A tyrosine, able both to pack with its ring and to hydrogen-bond with its hydroxyl, sits on a helix of the target, an ABM domain-containing protein from Roseobacteraceae. The surrounding site draws on helices, strands and loops, and the binder is a nanobody.

Target sequence: MKDIVAKTEPITIVVQFQTKPGQQDHAKEVVNRILRDVLAEEGNVNVQMFQDPDDPTKFLFIETFVSKAAETAHTQTPHMQRFYQEIAEPLDGESTLAYWRPYGLFEGAGARTVDFDLPN

Starting nanobody: QVQLAESGGGLVQPGGSLRLSCSASGGLNSFNRVGWYRQAPGKQRELVASISNSNPSKTNYADSVKGRFTISRDNVEKRVYLEMNNLKPEDTAVYYCNARLLDGEYWGQGTQVTVSS

Co-folded model of the target and the binder:
């Protein structure tokens, strides 16, 4: 696994979806149940999660993997299989999925941070 | 584990019709898009048609099948169908059901469609 991942280029996926009205907290709970397992995947680089500031039903996830093979393996994990079954209920309409080649990932040198707690 | 199953393939004469059916072991309702792809020998797999589960009027077709093929969803039977009319020899291929949810993608084993006189 490690040797295969080291020989391929990183990939970023950009996922947008919307929930049914009033189902945004349900969708967050479904996501929260798998976040630790996703972050623990050998091929995961990071996960960024966003919610529209004006419409709480709209979400954007940006996820980077060490390779396309790692992203494919991610979709095949037991935790993602359960996630796909559970997330279908709160979803409304089609999601979008785009693939990007990560060009850079950098942290600012400023004195401030924005911290988020991992869910239980 | 999600498993997709296709049915309805076979041998037909040019100008004939077939209806393909796709189902999933847990139902297709958990997927936001379901579609049909085909692969002829020595060719790349290509999209034939797809349909949104949340909005069945949102369909997409390959140019080569527009007006001849119709994709539809039956929420009662929890199946997705591909109605193929006016079949041509160039439609000969293995047809695969595909289902998508977010970044998840699943494929069936395929069903053979052969159009020959």
């Amino acid at each position: 696994m490690k040797d295969i991942v080291a020989k391929t280029e990183p990939i970023t996926i950009v996922v947008q979806f919307q929930t049914k009205p009033g189902q945004q907290d349900h969708a967050k709970e479904v996501v929260n149940r798998i976040l630790r397992d996703v972050l623990a995947e050998e091929g995961n680089v990071n996960v960024q999660m966003f919610q529209d500031p004006d419409d709480p039903t709209k979400f954007l996830f940006i996820e980077t993997f060490v390779s396309k093979a790692a992203e494919t393996a991610h979709t095949q994990t037991p935790h993602m299989q359960r996630f796909y079954q559970e997330i279908a209920e709160p979803l409304d309409g089609e999601s979008t999925l785009a693939y990007w080649r990560p060009y850079g990932l950098f942290e600012g040198a400023g004195a401030r941070t924005v911290d988020f707690d991992l869910p239980n | 584990q999600v498993q997709l199953a296709e049915s309805g393939g076979g041998l037909v004469q040019p100008g004939g019709s077939l209806r393909l059916s796709c189902s999933a072991s847990g139902g297709l309702n958990s997927f936001n898009r379901v579609g049909w792809y085909r692969q002829a020998p020595g060719k790349q797999r290509e999209l034939v048609a797809s349909i949104s589960n949340s909005n069945p009027s949102k369909t997409n077709y390959a140019d080569s099948v527009k007006g001849r093929f119709t994709i539809s969803r039956d929420n009662v039977e929890k199946r997705v169908y591909l109605e193929m009319n006016n079949l041509k020899p160039e439609d000969t291929a293995v047809y695969y059901c595909n289902a998508r949810l977010l970044d998840g993608e699943y494929w069936g084993q395929g069903t053979q469609v052969t159009v020959s006189s």

Numbering is sequential along each chain, with no antibody scheme, which makes the tyrosine target Y84. Every structure and outcome here is computed, and none comes from an assay. Each mutant of the binder is made from the best design so far, the parent, and compared with it.

## Mutant 1: N32->S

With N32->S in CDR1, the binder is predicted to bind about as before. One small polar side chain replaces another, and neither version settles into a reliable pose. The starting design remains the parent.

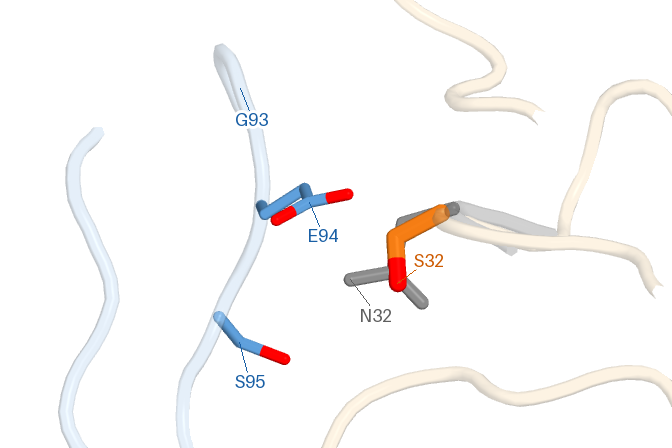
N32->S, with the old side chain in gray, the new one in orange and target G93, E94 and S95 in blue. Throughout, dashed lines are the polar contacts of just the one model drawn; a bond that most other predictions lack is treated as absent in the text.

## Mutant 2: S54->Y/D103->S

If S54->Y/D103->S is made, predicted binding is compromised. CDR2 gains an aromatic ring and CDR3 loses a negative charge, but there are no dependable contacts to explain the decline. Both mutations are dropped.

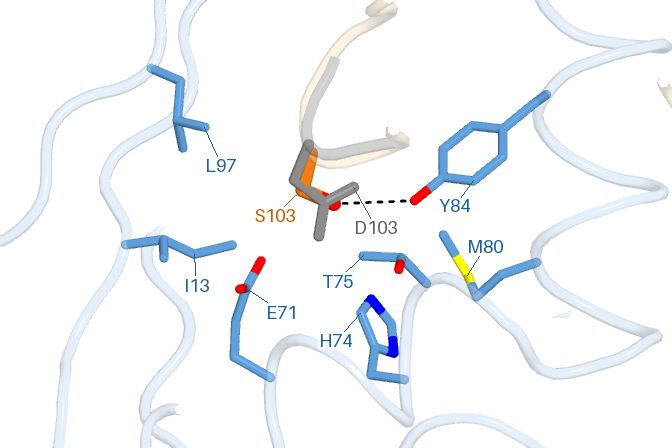
D103->S with target I13, E71, Y84 and L97.

## Mutant 3: L102->F/D103->G

The L102->F/D103->G mutant is expected to lose affinity and is set aside. Phenylalanine adds bulk to CDR3 and glycine adds backbone freedom, though the binder's placement is too uncertain to show whether either matters.

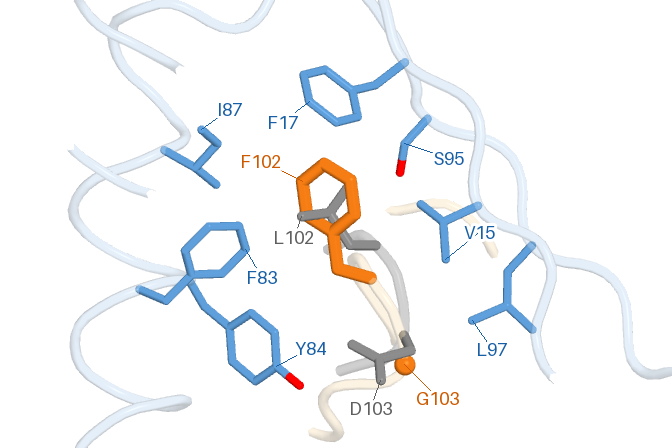
L102->F/D103->G with target V15, F17, F83 and Y84.

## Mutant 4: L102->H/Y106->T

With L102->H/Y106->T engineered into CDR3, the binder is modelled as a looser partner. A nonpolar side chain becomes polar and a large aromatic one shrinks. The pose is still unresolved, so the cause is unknown, and the parent stands.

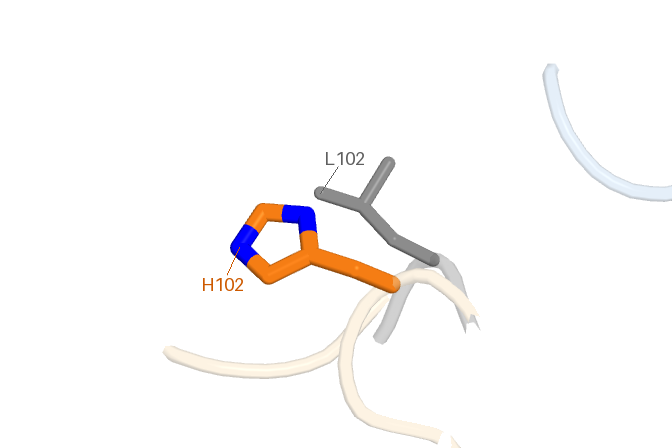
L102->H, with the old binder laid onto the new pose and no target residue near enough to draw.

## Mutant 5: S52->K/L101->Y

The S52->K/L101->Y mutant performs on par with the parent in the prediction. A positive charge in CDR2 and a ring in CDR3 still yield no well-defined complex, and neither is kept.

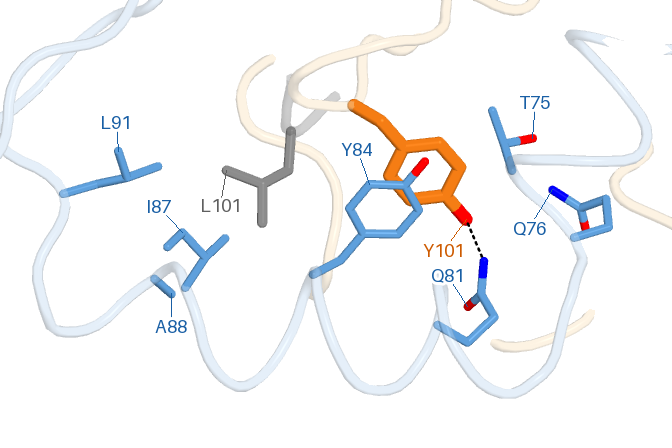
L101->Y with target Y84, I87, A88 and L91.

## Mutant 6: N32->Y/L101->I

With N32->Y/L101->I, the binder is predicted to bind more avidly, and a credible pose appears. Binder Y32 rests against target E94 in a loop, while binder I101 packs against target Y84 and A88 on the helix and L91 just beyond it.

A tyrosine ring can cover the methylene groups of a glutamate, and branched isoleucine plausibly suits the nonpolar helix face. The mutations arrive together, so neither can take sole credit. This mutant becomes the parent.

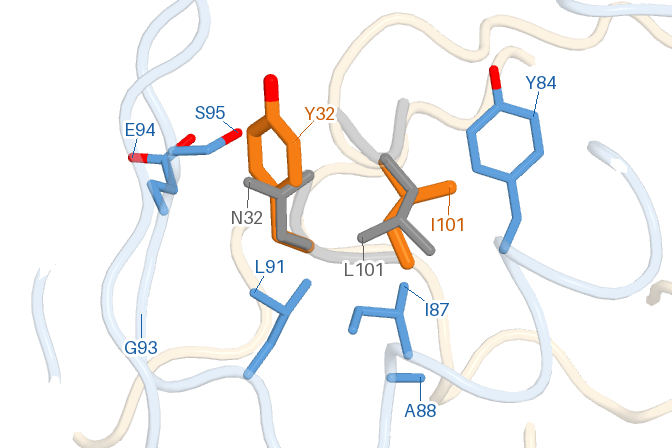
N32->Y/L101->I with target Y84, A88, L91 and E94.

## Mutant 7: S30->V/D103->S

If S30->V/D103->S is made, computed binding is severely compromised. In the parent, binder S30 only grazes target Y84 and A88. Binder D103 lies against the target's strand residues I13 and L97 and hydrogen-bonds to Y84, despite the like charge of target E71 nearby.

The mutant has no reliable pose and is discarded. Serine may be unable to replace the aspartate's contacts, although the valine could also contribute.

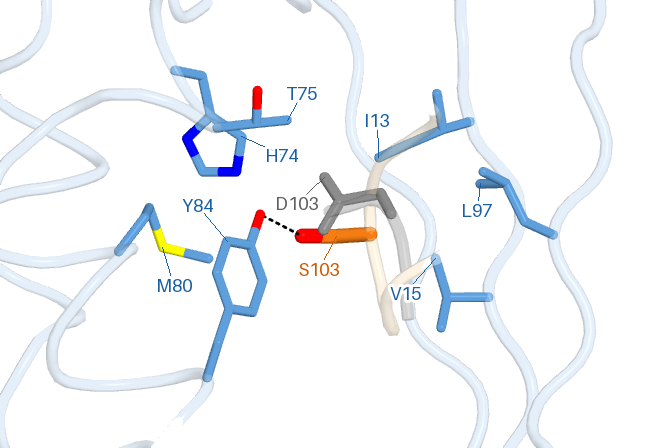
D103->S with target I13, H74, Y84 and L97.

## Mutant 8: S30->L/D103->R

The S30->L/D103->R mutant is expected to lose much of its affinity. Arginine might seem a natural partner for target E71, yet the complex becomes ill-defined. The long side chain may not fit where aspartate meets target I13, Y84 and L97, but its effect cannot be separated from the leucine's. The parent is unchanged.

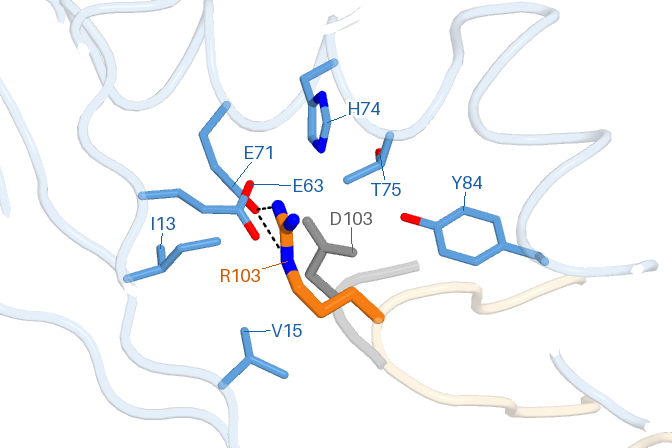
D103->R with target E63, E71, H74 and Y84.

## Mutant 9: L102->S/D103->Y

Engineering in L102->S/D103->Y gives a far looser predicted partner, which is not kept. In the parent, binder L102 nestles among target F17, F83, I87 and L91. Small, polar serine is probably a poor match for that hydrophobic cluster, and tyrosine may crowd the aspartate's position. The mutant's pose is too doubtful to distinguish these explanations.

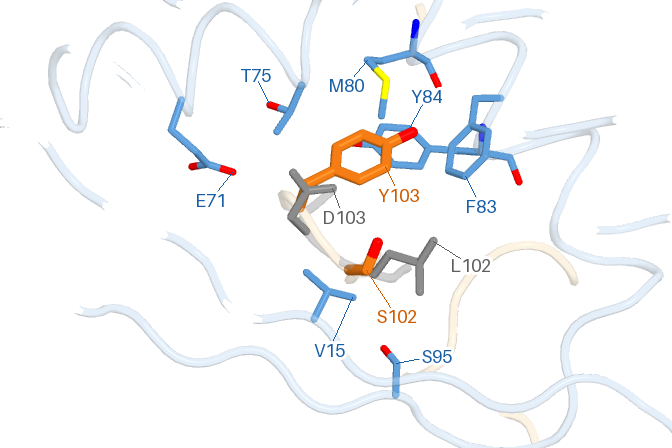
L102->S/D103->Y laid onto the parent's pose, with target V15, E71, F83 and Y84.

## Mutant 10: Y106->R

The Y106->R mutant performs worse than the parent in the prediction. Binder Y106 leans on target Q81 and Y84, about a helical turn apart, whereas the arginine version cannot be placed with confidence. A flat, neutral ring seems to suit this surface better than a flexible, charged chain, and tyrosine stays.

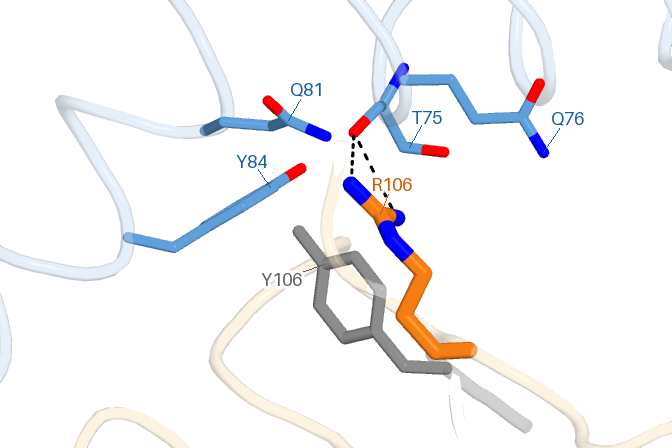
Y106->R with target T75, Q76, Q81 and Y84.

## Mutant 11: G104->E

With G104->E, the binder is predicted to bind far less avidly. Binder G104 brushes target T75 and Y84, and with glutamate there the defined pose is lost. The space is probably too tight for a long side chain, or unfavorable for a charge. The mutation is dropped.

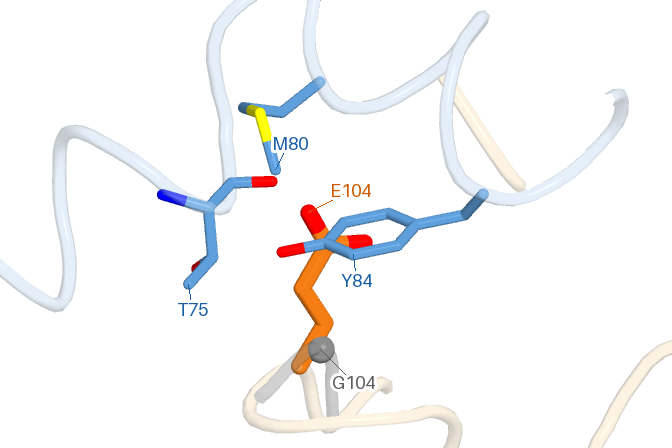
G104->E laid onto the parent's pose, with target T75, M80 and Y84.

## Mutant 12: S52->T/G104->A

If S52->T/G104->A is made, predicted binding improves. Binder A104 packs against target T75 and Y84, which glycine only skims, while binder position 52 makes no consistent contact before or after. Elsewhere, binder V2 loses a backbone hydrogen bond to target Q81, and binder Y106 comes off target Y84.

The contacts suggest that the alanine methyl fills a small gap, although an indirect effect of threonine cannot be excluded. Both mutations pass into the new parent.

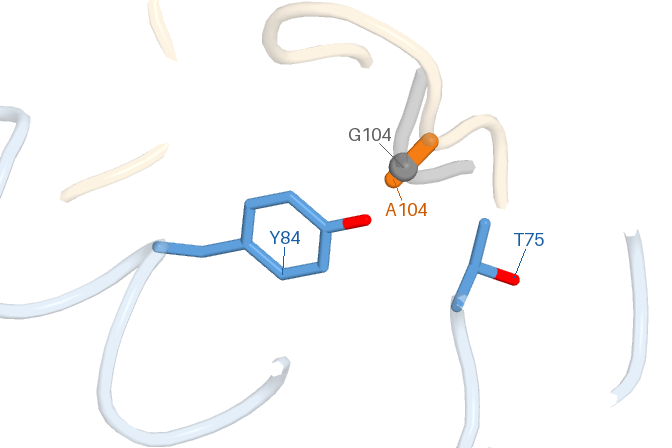
G104->A with target T75 and Y84.

## Mutant 13: A104->S

The A104->S mutant is expected to lose affinity. Adding a hydroxyl to the methyl that meets target T75 and Y84 leaves the pose uncertain. Together with the glutamate result, this suggests a small space that prefers a nonpolar occupant. Alanine is retained.

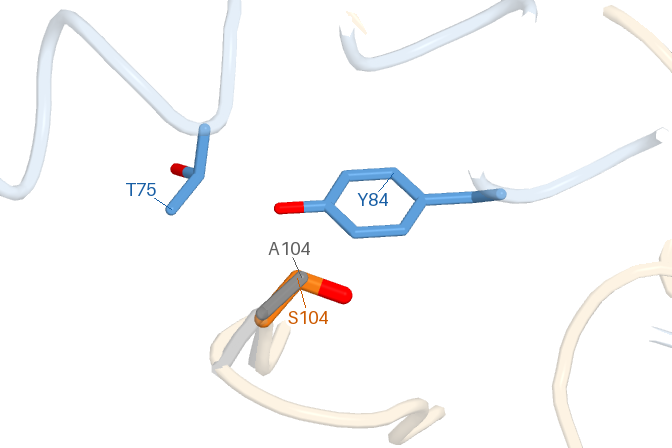
A104->S with target T75 and Y84.

## Mutant 14: S30->M

With S30->M engineered into CDR1, the binder is modelled as a far tighter partner. Serine in the parent contacts target Q85, while methionine lies against both Q85 and Y84. Its long, unbranched chain can presumably adapt to the helix surface, and thioethers pack well against aromatic rings.

Other contacts shift too. Binder Q1 now meets target Q81, and binder A104 leaves target T75. Binder D103 loses a hydrogen bond to target H74 but also escapes the like charge of target E63. Some of the gain may come from this resettling, and the mutant becomes the parent.

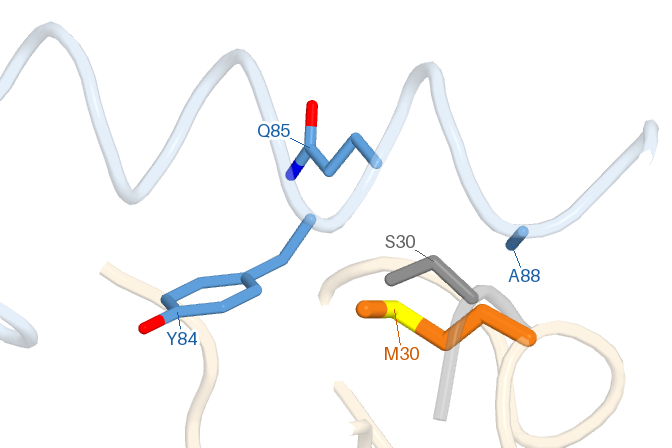
S30->M with target Y84, Q85 and A88.

## Mutant 15: R33->K/D103->N

The R33->K/D103->N mutant performs worse than the parent in the prediction. Binder K33 keeps arginine's salt bridge to target E94 but loses the packing against it. Binder N103 preserves the contacts with target I13 and L97 and the hydrogen bond to Y84, while removing the like charge near target E71.

The lost packing may outweigh any electrostatic relief, or asparagine may form a weaker hydrogen bond. Neither mutation is tested alone, and neither is kept.

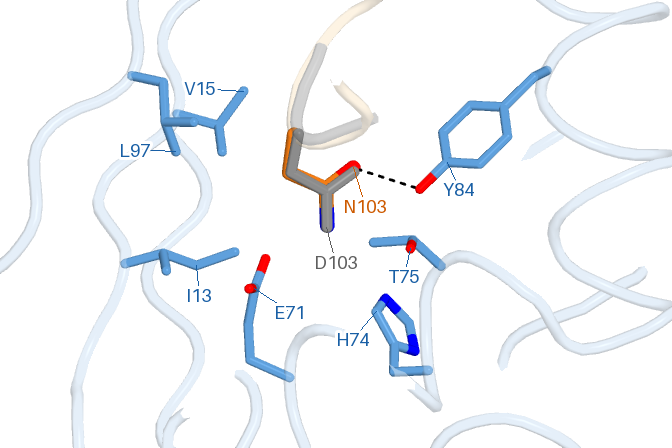
D103->N with target I13, E71, Y84 and L97.

## Mutant 16: M30->I/Y32->L

With M30->I/Y32->L, the binder is predicted to bind far less avidly. Binder I30 still touches target Y84 and Q85 and adds A88, but binder L32 trades the tyrosine's contacts with target G93 and E94 for L91. Binder I101 loses target A88 and L91, and binder Q1 loses target Q81.

Meanwhile, binder L102 gains target I87, and binder D103 regains both its hydrogen bond to target H74 and its proximity to target E63. These new contacts apparently cannot offset the losses, and the pair is rejected.

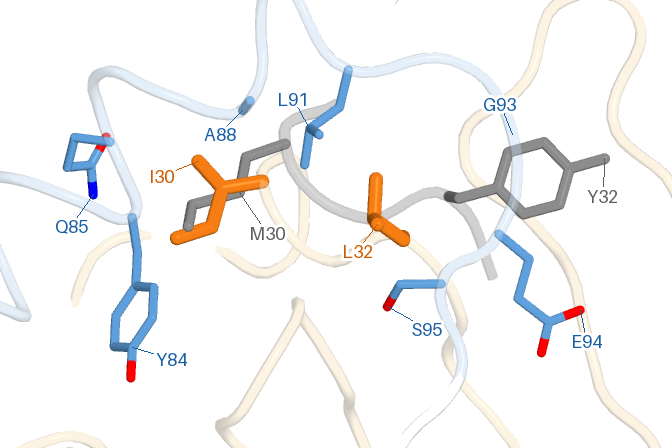
M30->I/Y32->L with target Y84, Q85, A88, L91, G93 and E94.

## The resulting design

The best design overall is mutant 14, which carries S30->M/N32->Y/S52->T/L101->I/G104->A. It is predicted to bind far better than the starting nanobody, and its interface is modelled with moderate confidence.

Final sequence: QVQLAESGGGLVQPGGSLRLSCSASGGLNMFYRVGWYRQAPGKQRELVASITNSNPSKTNYADSVKGRFTISRDNVEKRVYLEMNNLKPEDTAVYYCNARILDAEYWGQGTQVTVSS

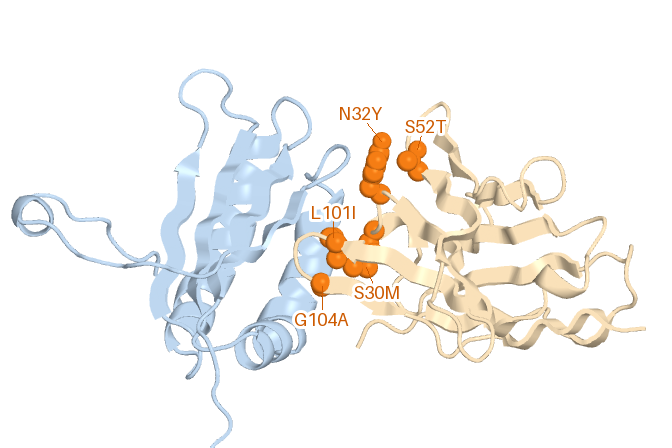
The whole final complex, with the target in pale blue, the binder in pale orange and the side chains that differ from the start as orange spheres.

## What the target wants

The predictions favor a binder that surrounds target Y84 with CDR1 and CDR3. Flexible methionine at binder position 30, isoleucine at 101 and small, nonpolar alanine at 104 pack against it, while aspartate at 103 supplies a hydrogen bond. Around this center, binder L102 sits in the hydrophobic cluster of target V15, F17, F83 and L91. Aromatic Y32 and positively charged R33 of the binder hold the target loop at E94, and binder Y106 hydrogen-bonds to target Q81.

The predictions disfavor serine or glutamate at binder position 104, arginine at 106, and branched aliphatic residues at 30 and 32 together. Every mutant that replaces binder L102 or D103 also fares worse, although always with a second mutation present. Both are therefore best retained, even though the aspartate sits near a like charge.